User: A phenylalanine sits on a helix beside a strand in my target, 6-carboxy-5,6,7,8-tetrahydropterin synthase from Acidobacteriota. How does this 65-residue minibinder meet it?

Target: MKETSDKYKFEAAVQRPLSIVFRHPNGAWEGHDYLIEVVTERQGLDSFDVVMDFRELESHLDALLDPFRGKLLSDSGINDPIELAQHLARELEKQVPPPAQIKEINLIDGHQQRLTYRVGRG

Starting binder: NPKALPMTPKAEEVLEKALVALIKEKGHPPEVVKIRALPDRFIVDVFFSGEPGPDQIIILAEDAQ

The two are predicted to dock like this:
């Protein structure tokens, strides 16, 4: 297992809810009850060092989401969901210990609708 | 506000056994193993090259204790 597990990429994901309202460029108000998914990635997995401490990552995500709860998205200087995702990725990257890194932020609205911001790394 | 299930040594053992069995069935290693931690389970999506979607392993909290 250990030898084979070092050959492939592991992703670890946590999900936390966030409801937002923002003003669409066309002037309409949009509201979404998102499940915010943070996906980290790394090569390999050792026996006692999980891909990520899921509770720690979850806690960091909640701390970043708390300021947006109960407000318009624009009250925090962020204009749309993609800008939110970019903000979350930047701030979470500071908390994710190497060799793991943030792969993407997914904004999940219902079972089959999602908006993905993939962090550009080449 | 329920917290994600921790990846304990037992949970890792259960995952390892299931993953080894899946790899043996497929005959080659996966490209990506994605683990989602929920309060009551791990959902493990295992992506193999050339397949339209992942093979899924579910590890329930009671089996990961």
């Amino acid at each position: 297992m250990k030898e084979t597990s070092d050959k492939y990429k592991f992703e670890a994901a946590v999900q936390r809810p966030l409801s937002i309202v923002f003003r669409h460029p066309n002037g309409a108000w949009e509201g979404h009850d998102y499940l915010i998914e943070v996906v980290t990635e790394r090569q390999g997995l050792d026996s006692f060092d999980v891909v990520m401490d899921f509770r720690e990552l979850e806690s960091h995500l909640d701390a970043l989401l708390d300021p947006f709860r109960g407000k318009l998205l624009s009250d925090s200087g962020i204009n749309d969901p993609i800008e939110l995702a970019q903000h979350l990725a930047r701030e979470l990257e500071k908390q994710v210990p190497p060799p793991a890194q943030i792969k993407e932020i997914n904004l999940i609205d219902g079972h089959q609708q999602r908006l993905t911001y993939r962090v550009g790394r080449g | 506000n329920p917290k994600a299930l921790p990846m304990t040594p037992k949970a890792e053992e259960v995952l390892e056994k299931a993953l080894v069995a899946l790899i043996k069935e497929k005959g080659h290693p996966p490209e990506v193993v994605k683990i989602r931690a929920l309060p009551d389970r791990f959902i493990v999506d295992v992506f193999f090259s050339g397949e339209p979607g992942p093979d899924q392993i579910i590890i329930l909290a009671e089996d990961a204790q």

Advisor: Every structure and binding outcome here is computed, not measured. That residue, target F54, touches binder A4, M7, I35, A37 and F42. The binder's first strand pairs with the target's backbone at K9, E11 and A13.

User: On that binder strand, I35 bonds with target E11 and A13 and touches F54. True or false: I35→A is predicted to favor binding.

Advisor: False; it is predicted to disfavor binding greatly. No reliable pose emerges, probably because alanine leaves a hydrophobic gap beside target F54.

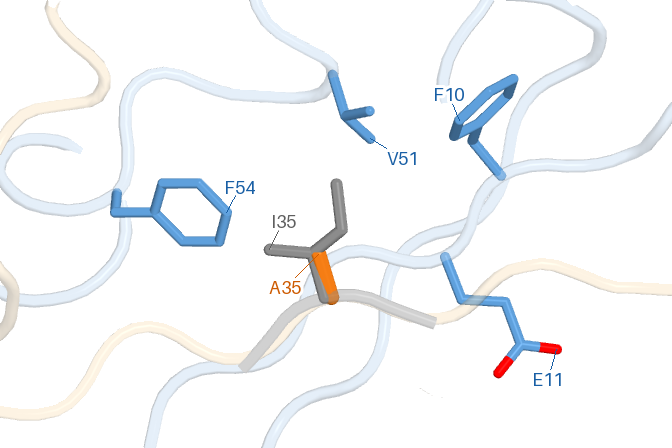
I35→A overlaid on the earlier pose, with the old side chain gray, the new one orange, and target F10, E11, V51 and F54 blue. Dashes in these pictures mark polar contacts in a single prediction; a bond that most other predictions lack is treated as absent in the text.

User: Binder loop residue K3 rests against target R55. Does K3→R favor or disfavor binding?

Advisor: It favors predicted binding and is kept. Arginine still lies against target R55 despite their like charges, so the contacts leave the gain unexplained.

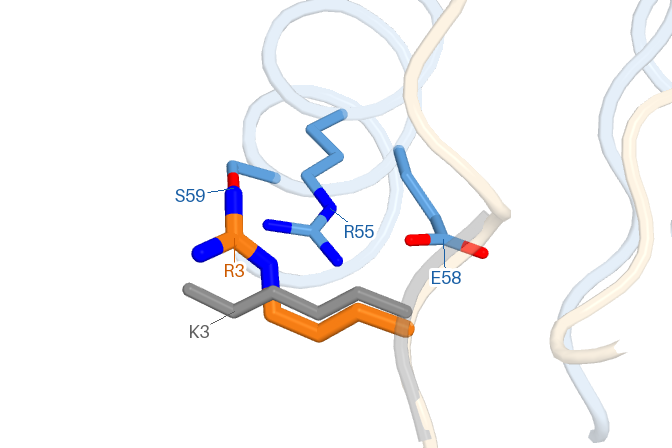
K3→R with target R55, E58 and S59.

User: Binder strand residue V32 touches target E11. How does V32→W compare with the best design so far?

Advisor: Its predicted affinity falls short. Tryptophan touches target K9 as well as E11, but binder E31 loses its backbone bond to target K9. The bulk may disturb the strand pairing.

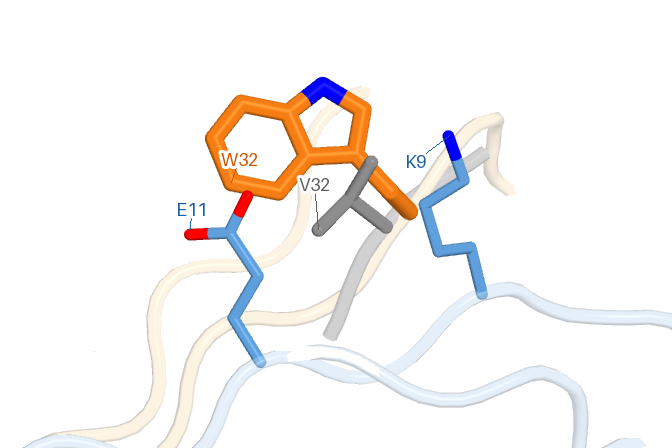
V32→W with target K9 and E11.

User: Its neighbor V33 touches target Y8 and F10 and pairs with K9 and E11. How would binding shift with V33→A?

Advisor: It is expected to weaken, and the binder has no dependable placement. Alanine probably covers too little of those aromatic rings.

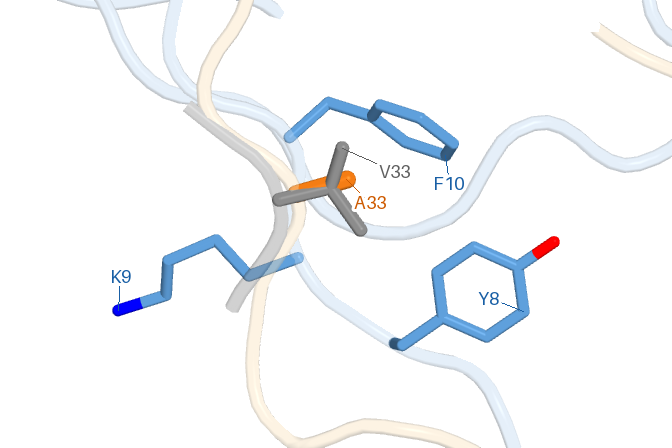
V33→A with target Y8, K9 and F10.

User: Binder loop residue P30 lies against target Y8. Up, down or flat: where does P30→F send predicted binding?

Advisor: Far down, with no convincing pose. Proline's compact, rigid ring may shape the loop in a way phenylalanine cannot.

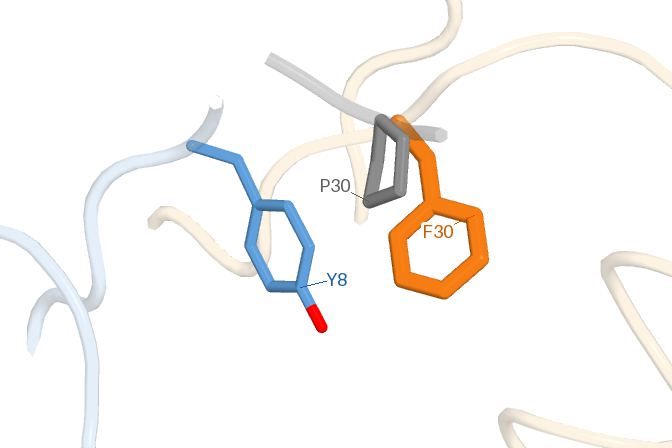
P30→F overlaid on the earlier pose, with target Y8.

User: Binder helix residue L19 grazes target Y8. Does L19→Y weaken or strengthen binding?

Advisor: It weakens modelled binding. Tyrosine reaches target F48, but binder M7 leaves target F54 and binder K34 loses its salt bridge to target E37. The larger ring may shift the binder.

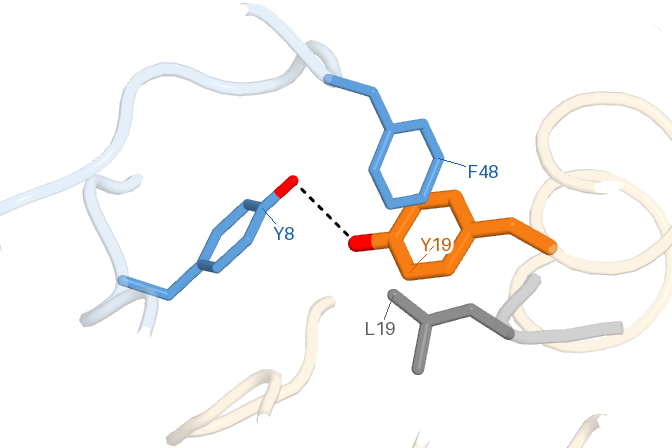
L19→Y with target Y8 and F48.

User: Binder strand residue E31 shares a backbone bond with target K9. Is it true that E31→F would favor binding?

Advisor: No, it is predicted to disfavor it. The backbone bond survives and binder I23 gains contact with target Y8, so the contacts do not explain the decline.

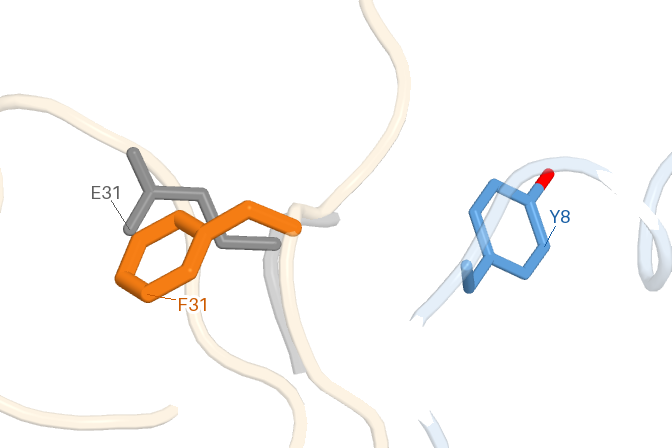
E31→F with target Y8.

User: Back at binder V32, against target E11, comment on whether V32→N favors binding.

Advisor: Predicted binding is about the same, so valine stays. Asparagine touches target K9 and hydrogen-bonds to E11, suggesting that this position tolerates polarity better than bulk.

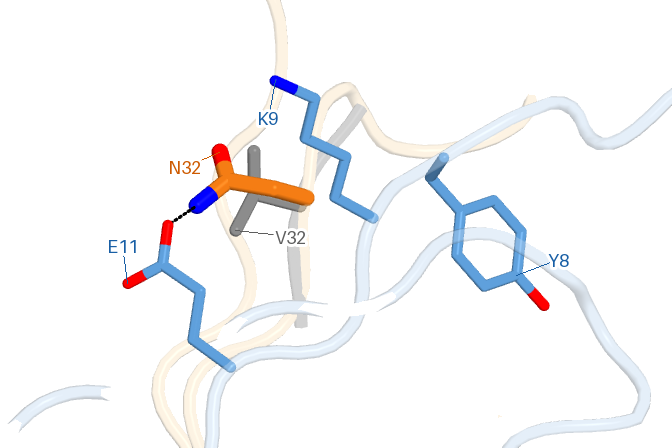
V32→N with target Y8, K9 and E11.

User: Binder helix residue E12 touches target F48 and bonds to the backbone of F48 and D49, near D49's negative charge. How does E12→D compare in affinity?

Advisor: It is predicted to match the best design so far closely, and is not kept. Aspartate retains only the target F48 contacts. Shortening the side chain may matter little while it remains acidic.

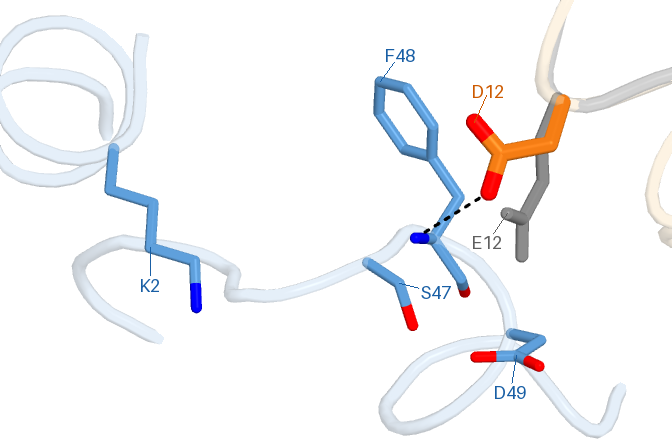
E12→D with target K2, S47, F48 and D49.

User: Binder loop residue A4 now hydrogen-bonds through its backbone to target R55 and E58. How would A4→D shift binding?

Advisor: It is expected to weaken sharply, and no trustworthy pose remains. Crowding, or repulsion from target E58, could dislodge the loop.

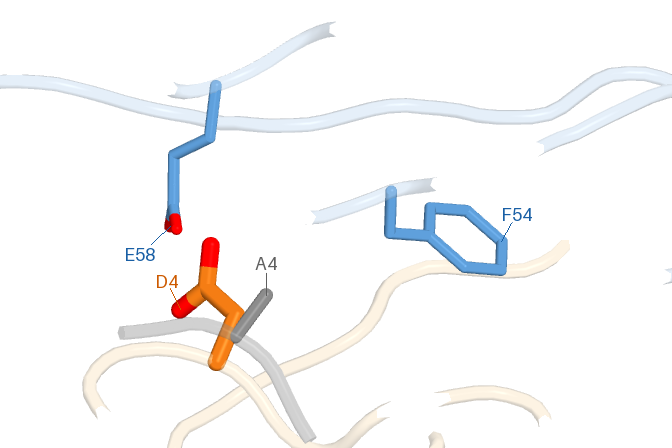
A4→D overlaid on the earlier pose, with target F54 and E58.

User: Returning to binder I35, on the paired strand against target F54, is predicted binding up, down or flat with I35→F?

Advisor: Far down, without a reliable placement. Since alanine also fares badly, the space probably suits isoleucine's size and branched shape.

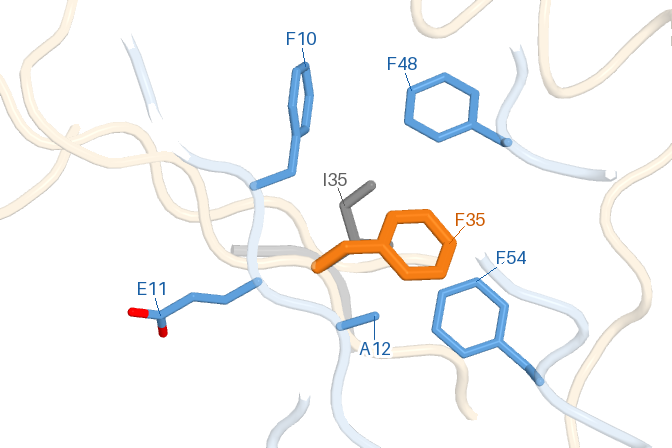
I35→F overlaid on the earlier pose, with target F10, E11, A12, F48 and F54.

User: Binder E12 still contacts target F48 and D49. Does E12→L weaken or strengthen binding?

Advisor: It strengthens predicted binding and is carried forward. Leucine only brushes target L45 and S47, while binder L19 meets target F10 and binder I23 meets target Y8. Removing negative charge near target D49 may outweigh the lost hydrogen bonds.

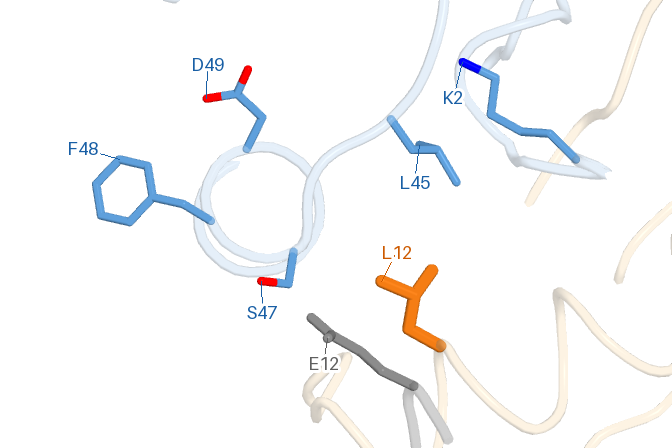
E12→L with target K2, L45, S47, F48 and D49.

User: Binder strand residue R36 skims target A13, Q15 and E37. True or false: R36→L would favor binding.

Advisor: True in the predictions, and the edit is kept. Leucine settles against target A13, V14 and Q15, probably fitting that stretch more snugly than a long, charged arginine.

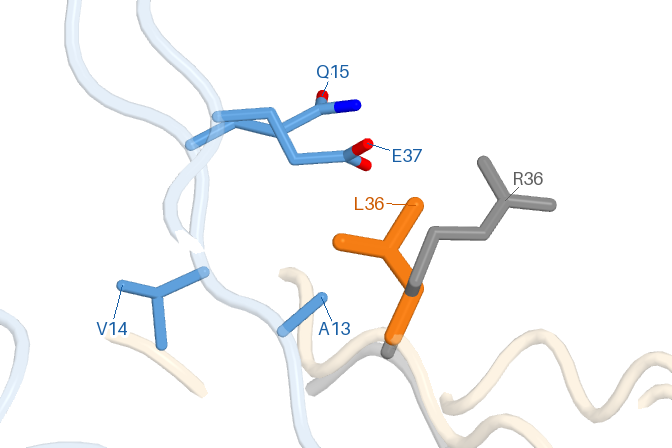
R36→L with target A13, V14, Q15 and E37.

User: On the same binder strand, K34 touches target E11 and forms a salt bridge with target E37, near target R114. Does K34→L favor or disfavor binding?

Advisor: It disfavors computed binding. Leucine keeps only the target E11 contact, so the salt bridge seems worth more than relief from the nearby positive charge.

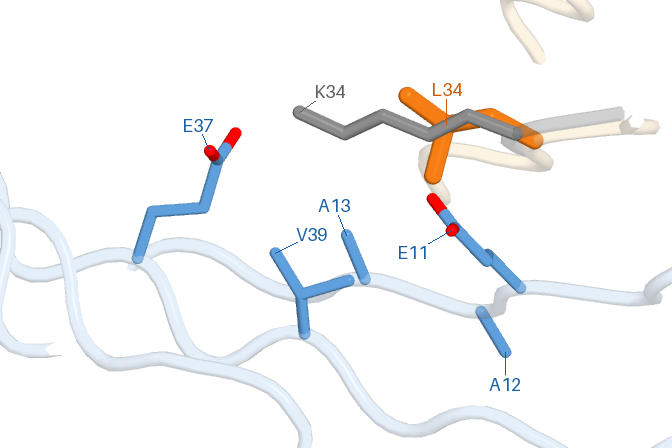
K34→L with target E11, A12, A13, E37 and V39.

User: Binder helix residue V20 makes no consistent target contact. How does V20→H compare with the best design so far?

Advisor: Their predicted affinities are close, so valine stays. Histidine also finds no lasting partner, which probably explains the similarity.

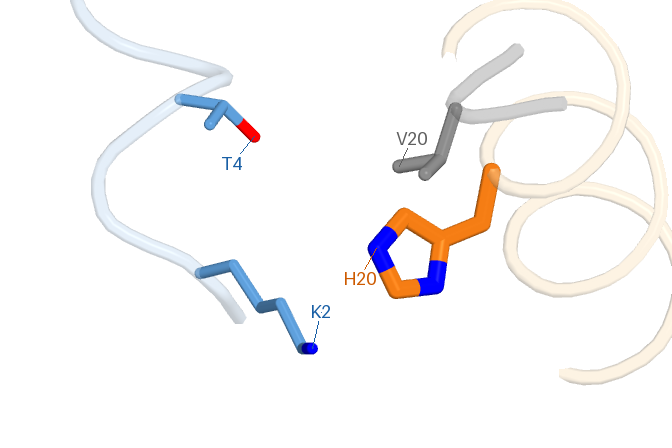
V20→H with target K2 and T4.

User: In the best design so far, binder L12 rests on target F48. How would binding shift with L12→R?

Advisor: It is not expected to shift, so leucine stays. Arginine touches target F48 and forms a salt bridge with D49. Across the variants here, avoiding an acid seems to matter more than being hydrophobic.

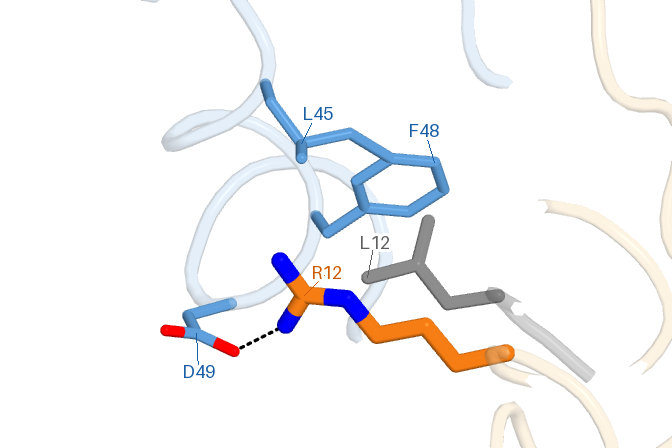
L12→R with target L45, F48 and D49.

User: Binder strand residue A37 pairs with target A13 and touches F54. Up, down or flat for predicted binding with A37→M?

Advisor: Far down. Methionine keeps those contacts and adds target V14, but binder M7 and I35 both lose target F54. The longer side chain probably crowds them away.

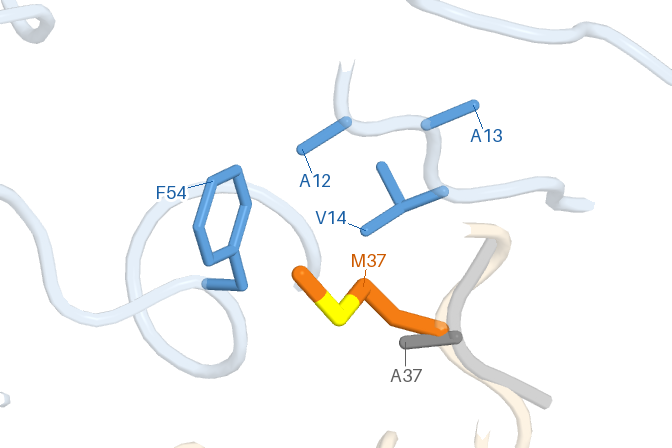
A37→M with target A12, A13, V14 and F54.

User: Binder A4 still has its backbone bonds to target R55 and E58. Does A4→K weaken or strengthen binding?

Advisor: It greatly weakens predicted binding and leaves the pose uncertain. Both charges fare badly here, which suggests a lack of room.

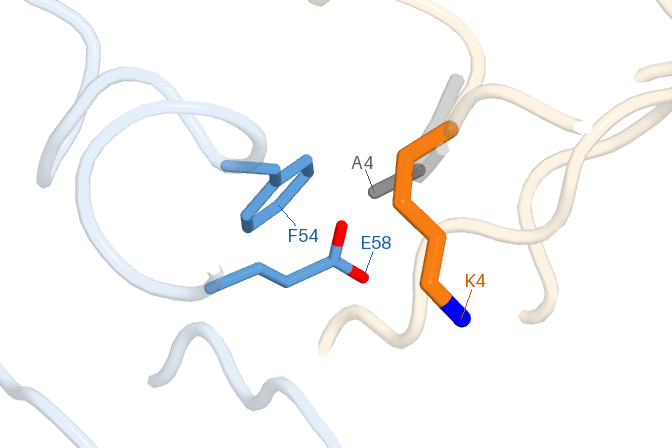
A4→K with target F54 and E58.

User: Which design comes out best, and what does this target want?

Advisor: The best carries K3→R + E12→L + R36→L. It is predicted to bind far better than the start, with a confidently modelled interface.

Its sequence: NPRALPMTPKALEVLEKALVALIKEKGHPPEVVKILALPDRFIVDVFFSGEPGPDQIIILAEDAQ

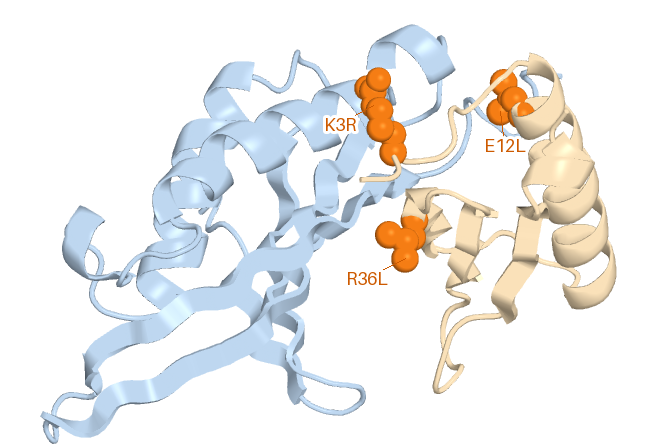
The whole final complex, with the target pale blue, the binder pale orange and the side chains from K3→R + E12→L + R36→L as orange spheres.

The predictions favor a binder strand paired with target K9, E11 and A13, with closely fitted nonpolar side chains around the target's aromatic rings. Binder I35 and a small A37 sit against target F54, binder V33 against target F10, and binder P30 against target Y8. Elsewhere on the binder, they favor alanine at 4, arginine over lysine at 3, leucine or arginine at 12, leucine at 36, and lysine at 34 for its salt bridge to target E37.

They disfavor shrinking binder positions 33 or 35, putting an acid at 12, or lengthening the side chains at 4 or 37. The aromatic replacements tried at binder positions 19, 30, 31, 32 and 35 all lower predicted binding, even where they add a contact.